The target is a WYL domain-containing protein from Enterobacterales, and the sequence used here may be just one domain of it. The site is a largely helical surface, rich in aromatic side chains, with a loop alongside it.

Target sequence: MLGSPSKRLEDLSLVQRDRLAYIDFRLYFFGEIGRPDLIERFGVAPAGATRDLALYREIVPHNITFDGSNKIYRIGQAFSPLF

The starting binder was a nanobody (VHH) of 126 residues: QVQLVESGGGLVQAGGSLRLSCAVSGRTSSIYSTGWFRQAPGKEREFVATIIWSRGATLYADSVKGRFTISRDTAKNMVFLQMNSLKIEDTALYYCAVLLRPPPGGTVPHSNYDYWGQGTQVTVSS

Predicted complex (target, then binder):
């Protein structure tokens, strides 16, 4: 653990935290999330969705993996809710 | 253990509004989210909306987006579903449900909610 994940959140805007919380929930309950889910929910551009997913993975790398075969992100084996 | 009690269901004309309430009690410190599900006769239970307790982030099924609003009163441990512009197809038994945070070393993914209320009936007439 390179630092508290919740400490990393303190530097983010409320809007950024809401988008990360959505990623957190979809991974936990649905087991997966794709860029289209973020685009549809928040109206972000595709590049913005990519940045949100990358930031989530940077903060909690064990919560998320990429399934290249299906072009989708999946829940990680050691998932611990960021939120 | 978590206990859930729904209220606010009833009969309403199409286009009308209802507000459902869910009182959440018991061991609430492990709650990740509280949501609403519904089941119409002969159909499978379907997701309606959820609110993540730590930040208040919300998620809605496409069928209710823009018409329903989920909210939480943190002081009272109450969760609400405001249902506007009701349609006949919204008729269902509505359940409040709780999704707990995973226990240490818990198995993922967790695709079902952990605790459920008994439900409150919403009937929308033409």
């Amino acid at each position: 653990m390179l630092g508290s994940p919740s400490k990393r959140l303190e530097d983010l805007s409320l809007v950024q935290r809401d988008r990360l919380a959505y990623i957190d929930f979809r991974l936990y309950f649905f087991g997966e999330i794709g860029r289209p889910d973020l685009i549809e929910r928040f109206g972000v551009a595709p590049a913005g969705a990519t940045r949100d997913l990358a930031l989530y993975r940077e903060i909690v790398p064990h919560n998320i993996t990429f399934d290249g075969s299906n072009k989708i992100y999946r829940i990680g084996q050691a998932f611990s809710p960021l939120f | 253990q978590v206990q859930l009690v729904e209220s606010g269901g009833g009969l309403v004309q199409a286009g009308g509004s209802l507000r459902l309430s869910c009182a959440v009690s018991g061991r609430t410190s492990s709650i990740y989210s509280t949501g609403w599900f519904r089941q119409a006769p002969g159909k499978e239970r379907e997701f309606v909306a959820t609110i993540i307790w730590s930040r208040g982030a919300t998620l809605y099924a496409d069928s209710v987006k823009g018409r329903f609003t989920i909210s939480r009163d943190t002081a009272k441990n109450m969760v609400f579903l405001q249902m506007n512009s009701l349609k006949i197809e919204d008729t269902a038994l509505y359940y409040c449900a709780v999704l707990l945070r995973p226990p240490p070393g818990g198995t993922v993914p967790h695709s079902n909610y952990d605790y459920w209320g008994q439900g409150t009936q919403v009937t929308v007439s033409s």

Both chains are numbered sequentially, without an antibody numbering scheme. All structures and binding outcomes below are computed predictions, and none was measured in an experiment.

The target's helices presented Asp18, Ala21, Tyr22, Asp24, Phe25, Arg26, Tyr28, Phe29, Phe30 and Glu40, and the loop added Pro81 and Phe83. The starting nanobody, which served as the first lead, met this surface with all three CDRs and part of its framework. Each round made one or more mutations in the current lead and was compared with it.

The first round made L99N in CDR3, and predicted binding was far weaker. Leu99 had packed against the target's Tyr28, whereas the variant could not be placed on the target with confidence. Asparagine is close to leucine in size but polar, so the likely cost was the loss of a hydrophobic partner for that ring.

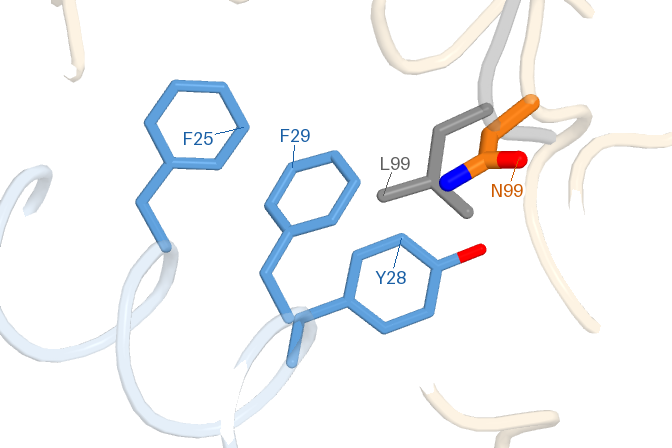
L99N is shown near Phe25, Tyr28 and Phe29, with the old side chain in gray, the new one in orange and target residues in blue. Only one of the repeated predictions is pictured each time, with dashes for its possible hydrogen bonds; the text follows the consensus of the predictions, so the two can differ.

Y32R, in CDR1, scored far below the current lead. Tyr32 had hydrogen bonded to the target's Asp24 and the backbone of Phe25, while packing against Phe25, Tyr28, Pro81 and Phe83. No reliable binding pose emerged with arginine. It could in principle pair with Asp24, but a flexible, charged chain was probably a poor substitute for a ring among so many nonpolar neighbors.

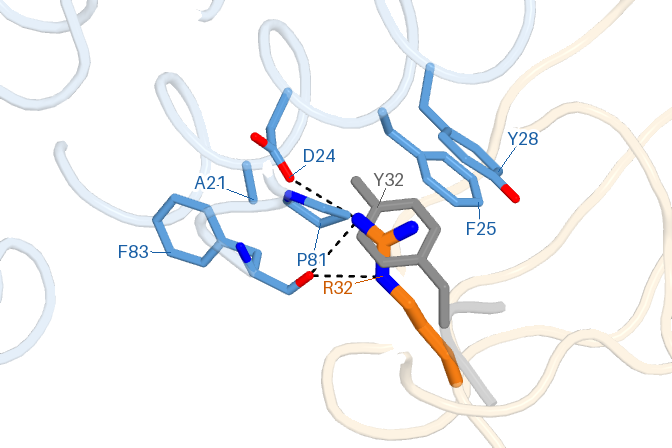
Y32R is shown with the target's Ala21, Asp24, Phe25, Tyr28, Pro81 and Phe83.

The next round combined I52A in CDR2 with R101Y and V108S in CDR3, and the predicted effect was positive. Ile52 had packed on the target's Ala21 and Phe25, and the smaller alanine kept only Phe25. Tyr101 retained the arginine's packing on Pro81 and its hydrogen bond to the Phe83 backbone, trading the bond to the Pro81 backbone for packing on Phe83. Position 108 stayed marginal, brushing the target's Ile75 before and Tyr28 afterward.

Elsewhere, the binder's Ser33 settled against Phe25, and its Phe47 and Thr50 against Phe29, while contacts with the target's Arg41 and Ile75 disappeared. A ring at 101 plausibly suited the nonpolar loop residues, though the gain could not be assigned to any one mutation. All three were carried forward.

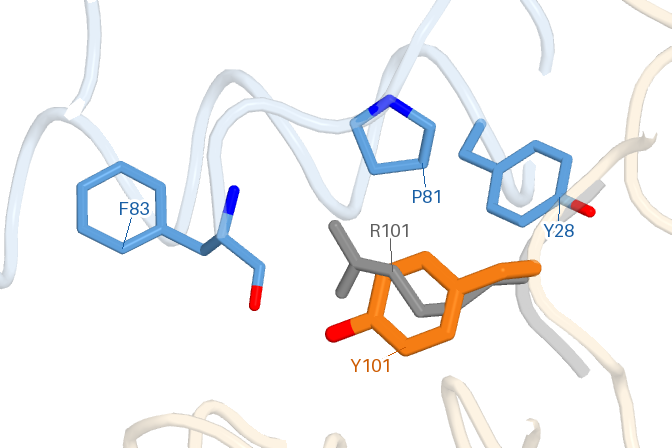
R101Y is shown with the target's Tyr28, Pro81 and Phe83.

I51V and R55K in CDR2, together with G106P in CDR3, made predicted binding much weaker. Ile51 had only grazed the target's Phe25, and Gly106 the stretch from Gln77 to Phe79. Arg55 was more involved, packing on the target's Arg17, Ala21 and Phe83 and forming a salt bridge with Asp18, although it sat near the like charge of Arg17. The variant had no dependable pose. Lysine offers less flat packing surface and proline restricts a backbone that glycine leaves free, but the cause was not isolated.

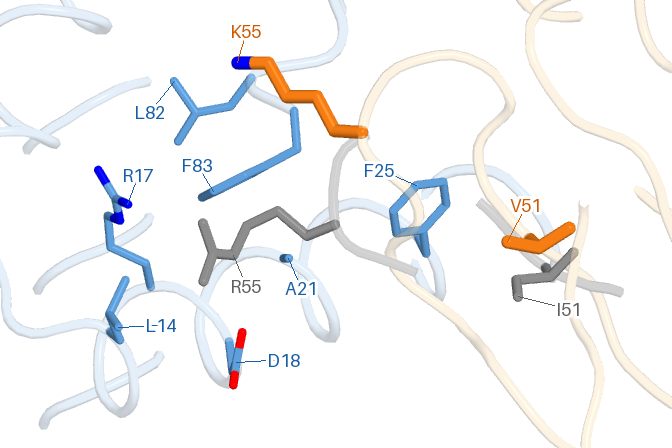
R55K and I51V are shown with target residues including Arg17, Asp18, Ala21, Phe25 and Phe83.

For S54Y in CDR2 with L99W and P109I in CDR3, the predicted effect was strongly negative. Ser54 had hydrogen bonded to the backbone of the target's Phe83, Leu99 had packed on Tyr28, and Pro109 had lightly touched that same tyrosine. With the three replaced, the complex could not be modelled confidently. Two much larger rings may have crowded the interface, and removing the proline may have loosened CDR3.

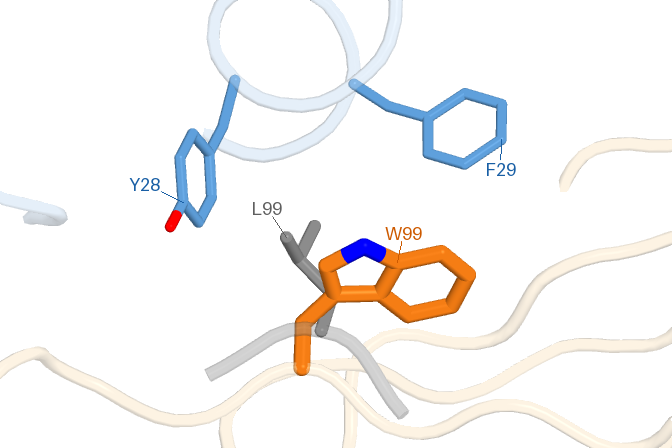
L99W is shown by the target's Tyr28 and Phe29, with the variant laid onto the earlier design's pose.

A round with Y32T in CDR1 and Y101K and S108T in CDR3 scored far below the current lead. It removed two tyrosines that shared the target's Pro81: Tyr32 also reached Asp24, Phe25 and Tyr28, and Tyr101 also engaged Phe83. Ser108 had been only a glancing neighbor of Tyr28. No trustworthy pose remained, and the lost aromatic packing seemed the likeliest reason, although the mutations were not separated.

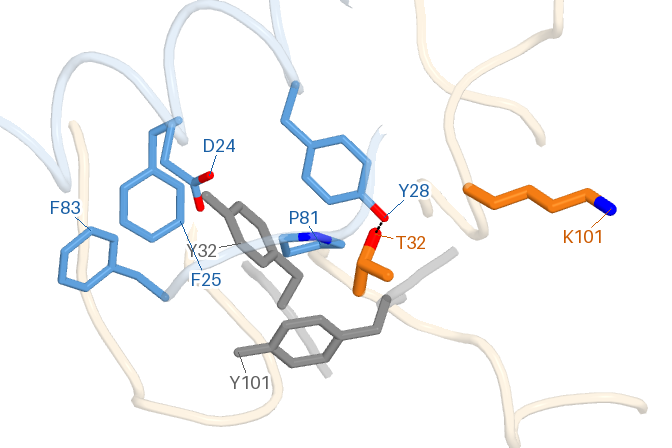
Y32T and Y101K are shown with the target's Asp24, Phe25, Tyr28, Pro81 and Phe83.

With Y101L alone, predicted binding was far weaker. The tyrosine had rested on the target's Pro81 and Phe83 and bonded to the Phe83 backbone, and the leucine variant found no convincing placement. Hydrophobicity by itself was evidently not enough. Tyrosine and the original arginine both have long reach and a flat, hydrogen-bonding end, a combination that leucine and lysine lack.

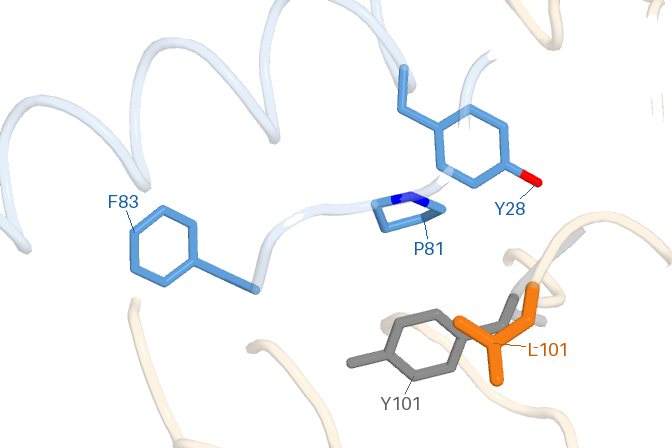
Y101L is shown with the target's Tyr28, Pro81 and Phe83.

Y32F, S54T and P109R, one in each CDR, had a large negative predicted effect. Phenylalanine kept the ring at 32 but lacked the hydroxyl of a tyrosine that had bonded to the target's Asp24. Threonine added a branch where Ser54 had bonded to the Phe83 backbone, and arginine put a charge where Pro109 had skimmed Tyr28. The resulting pose was too uncertain to read, so this round did not establish that the hydroxyl mattered.

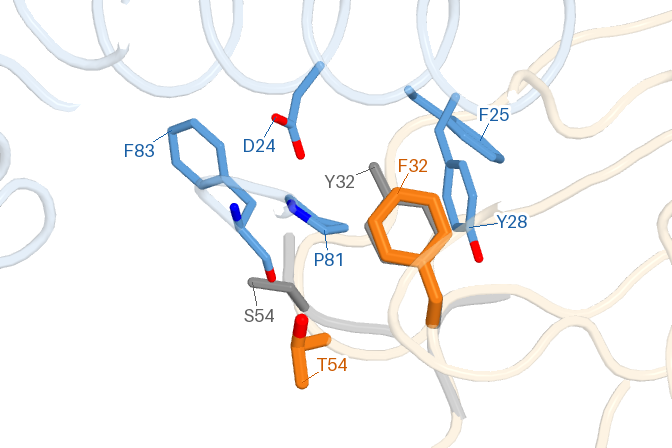
Y32F and S54T are shown with the target's Asp24, Phe25, Tyr28, Pro81 and Phe83, with the variant laid onto the earlier design's pose.

R55F in CDR2 made predicted binding stronger. The phenylalanine gave up the salt bridge with the target's Asp18 and the packing on Arg17, but also removed the like-charge pairing with Arg17. It kept Ala21 and Phe83 as partners and added Phe25, suggesting that this spot favored nonpolar packing over charge.

The binder's Tyr32 and Ser33 gained contact with the target's Phe29, while its Phe47 lost it. Tyr32 also lost its hydrogen bonds to Asp24 and the Phe25 backbone, and framework Lys65 came near the like-charged Arg26 of the target. R55F joined the current lead.

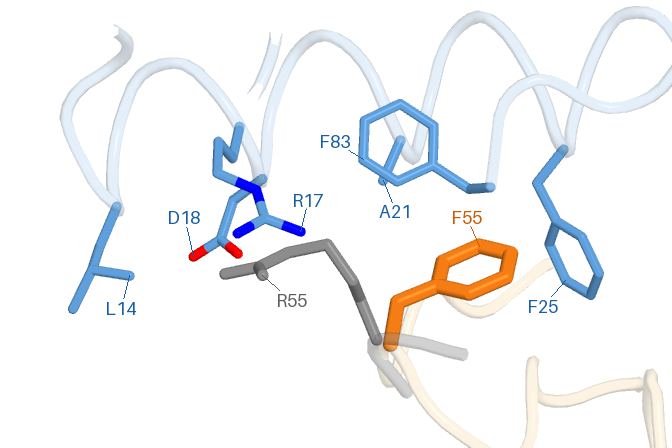
R55F is shown with target residues including Arg17, Asp18, Ala21, Phe25 and Phe83.

At the neighboring position, G56S scored above the current lead and was kept. Gly56 had made no consistent contact, and the serine only brushed the target's Asp18 and Ala21. Meanwhile the binder's Tyr32 lost its packing on Tyr28, and His110 lost both a hydrogen bond to the Phe29 backbone and packing on Phe30. The contacts did not explain the gain, though serine may have steadied the CDR2 turn.

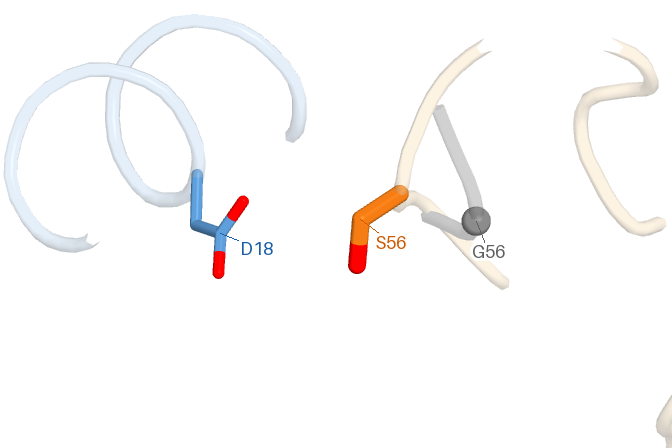
G56S is shown beside the target's Asp18.

The predicted effect of S33F, in CDR1, was strongly negative. Ser33 had sat against the target's Phe25, and the phenylalanine variant yielded no reliable complex. Another ring might seem a natural match for an aromatic surface, but there was probably too little room for one here.

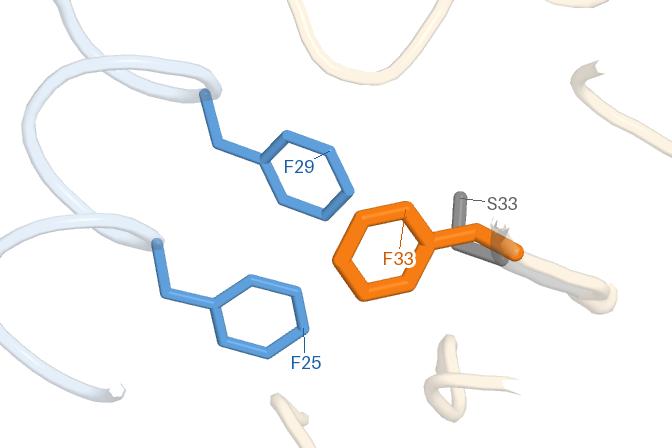
S33F is shown with the target's Phe25 and Phe29.

S33M also scored far below the current lead. Methionine is slimmer and more flexible than phenylalanine, yet putting it in place of the serine against the target's Phe25 again left the pose unresolved. This supported the idea of a tight space that even an adaptable side chain could overfill.

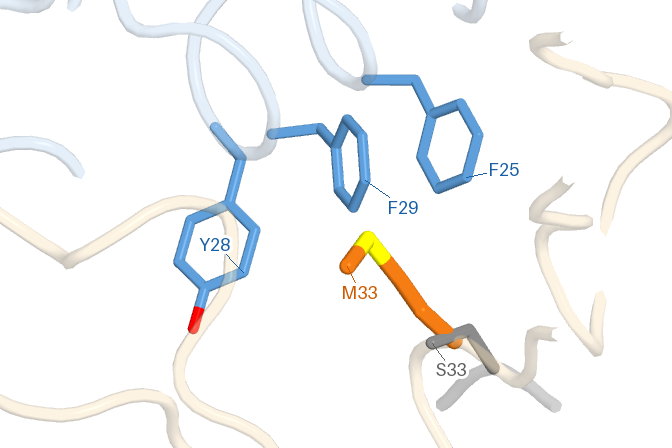
S33M is shown with the target's Phe25, Tyr28 and Phe29.

Predicted binding was much weaker with Y32K in CDR1 and A52G and L59D in CDR2. In the current lead, Tyr32 packed on the target's Phe25, Phe29 and Pro81, Ala52 on Phe25, and Leu59 across Tyr22, Phe25, Arg26, Phe29 and Phe30. The variant could not be positioned with confidence. Aspartate might have paired with Arg26, but introducing two charges and removing a methyl group probably stripped too much nonpolar surface from around Phe25. The share of each mutation was unknown.

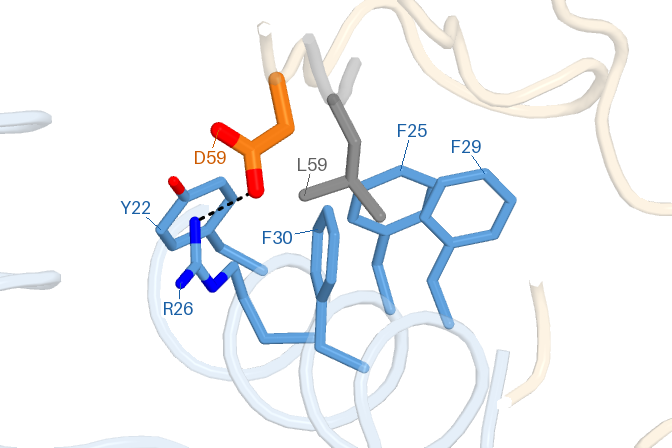
L59D is shown with the target's Tyr22, Phe25, Arg26, Phe29 and Phe30.

P104T, in CDR3, had a negative predicted effect. Threonine preserved the proline's backbone hydrogen bond to the target's Tyr28, and the binder's Lys65 even gained a salt bridge with Glu40. These contacts gave no reason for the decline. One possibility is that proline had helped hold the loop in its binding shape.

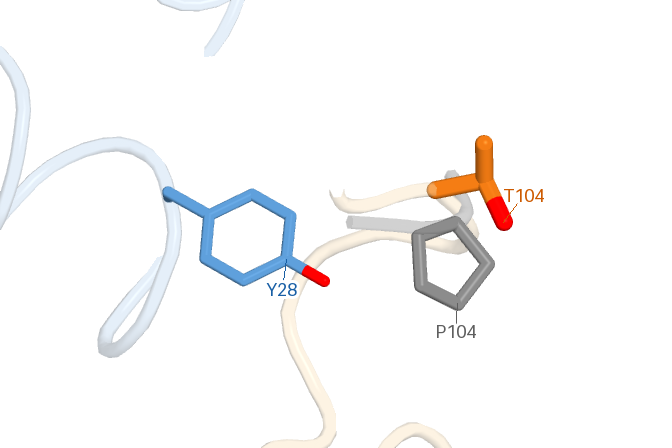
P104T is shown with the target's Tyr28.

S33G in CDR1 made predicted binding far weaker. The serine's packing on the target's Phe25 dwindled to a light touch, and the surroundings shifted. The binder's Tyr32 regained its Asp24 hydrogen bond and Tyr28 packing but left Phe29, which Phe37 picked up, and Pro104 lost its backbone bond to Tyr28. With both larger and smaller residues faring badly, position 33 appeared to need a close fit that serine supplied.

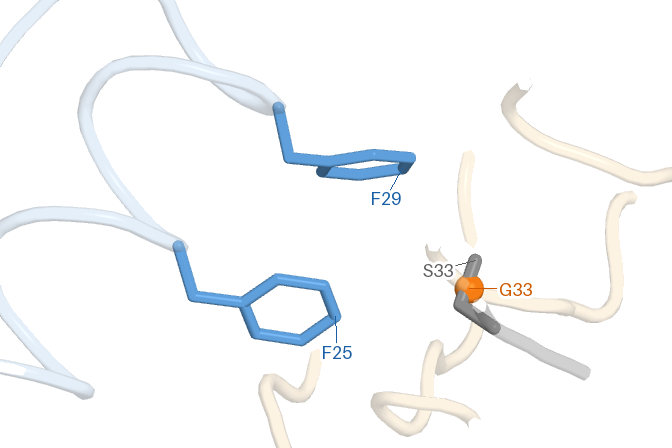
S33G is shown with the target's Phe25 and Phe29.

F55D, in CDR2, scored far below the current lead. The phenylalanine had lain against the target's Ala21, Phe25 and Phe83, and with aspartate no credible pose was found. A short, charged side chain could hardly cover those surfaces, and the target's nearby Asp18 may have repelled it.

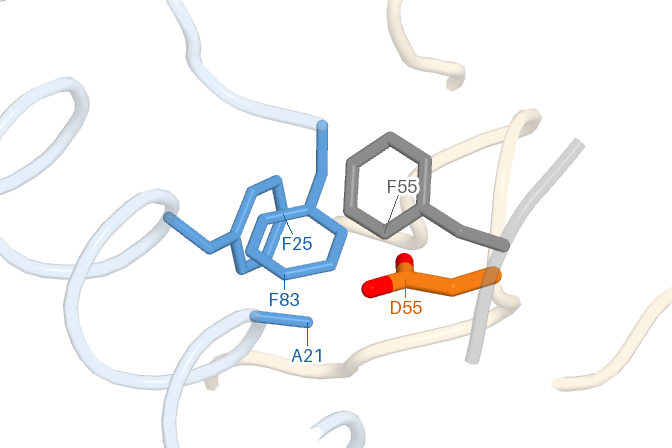
F55D is shown with the target's Ala21, Phe25 and Phe83.

With P103S in CDR3, predicted binding was weaker. Pro103 had packed on the target's Tyr28 and Pro81, whereas serine made no lasting contact. The binder's Pro104 also lost its bond to Tyr28, and Pro109 and His110 came off Phe29. Renewed contacts from the binder's Tyr32 to Tyr28 and Tyr101 to Phe83 did not compensate. The proline probably served both as a packing surface and as a brace for the loop.

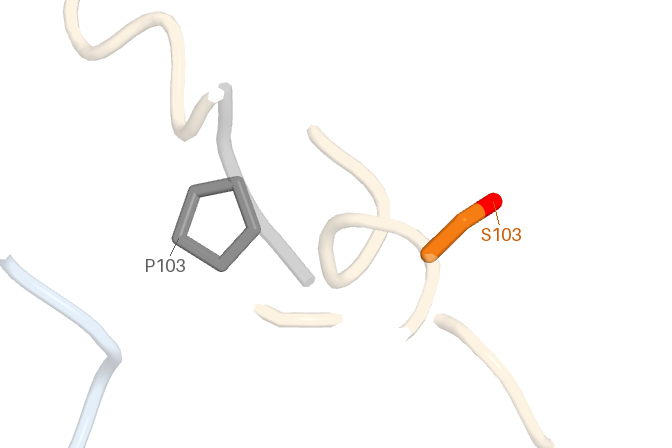
P103S is shown with the old binder laid onto the new pose and no target residue close enough to be drawn.

The predicted effect of N112R, in CDR3, was negative. Asn112 had no regular partner on the target, and arginine reached just far enough to graze Tyr28. The binder's Pro103 lost its packing on that ring, while Tyr32 moved from Phe29 toward Asp24 and Tyr28, and Phe47 picked up Phe29. The longer side chain may have disturbed the packing around Tyr28 without contributing much of its own.

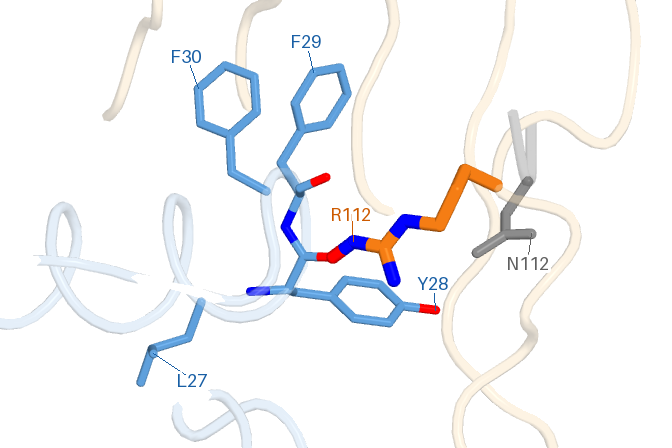
N112R is shown near the target's Leu27, Tyr28, Phe29 and Phe30, with the old binder laid onto the new pose.

The best design was the lead established by G56S, carrying I52A, R55F, G56S, R101Y and V108S. It scored far above the starting nanobody, and its interface was predicted with confidence.

Final sequence: QVQLVESGGGLVQAGGSLRLSCAVSGRTSSIYSTGWFRQAPGKEREFVATIAWSFSATLYADSVKGRFTISRDTAKNMVFLQMNSLKIEDTALYYCAVLLYPPPGGTSPHSNYDYWGQGTQVTVSS

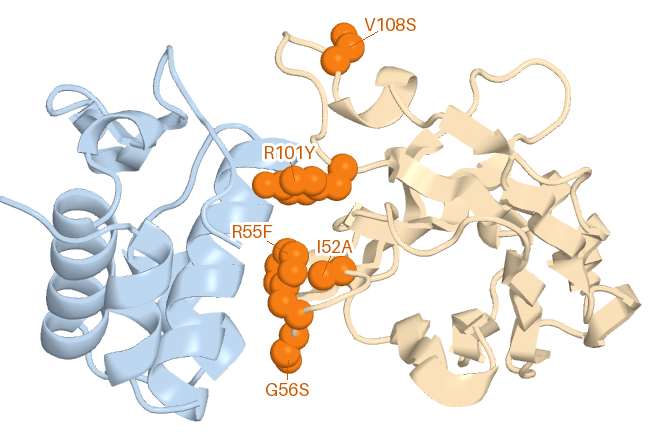
The final complex is shown with the target in pale blue, the binder in pale orange and side chains that differ from the start as orange spheres.

For this target, the predictions favored close, mostly nonpolar packing around its Phe25, Tyr28 and Phe29. The binder enclosed Phe25 with Tyr32, Ser33, Thr50, Ala52, Phe55, Ala57 and Leu59, the last of which also stretched to Tyr22, Arg26, Phe29 and Phe30. From CDR3, Leu99, Pro103, Pro104 and Pro109 held Tyr28, while Leu99, Pro109, His110 and Tyr113 met Phe29.

On the binder, the preferred side chains were aromatic rings at 32 and 55, a small serine at 33, a medium-sized hydrophobic residue at 99, and prolines at 103 and 104. Serine at 56 helped without a clear contact to explain it. Tyrosine at 101 was strongly preferred to leucine, although it made no steady contact in the final model. Leu59 looked worth keeping for its broad packing, but it was never mutated alone.

The predictions argued against putting charged or polar residues in place of those that cover the target's rings, enlarging or removing the side chain at 33, replacing the prolines at 103 and 104, and placing arginine at 112. They also gave little reason to pursue the target's acidic residues at the expense of packing: the design scored higher when it gave up its bonds to Asp18 and Asp24, and variants that regained the Asp24 bond or reached Glu40 still scored lower.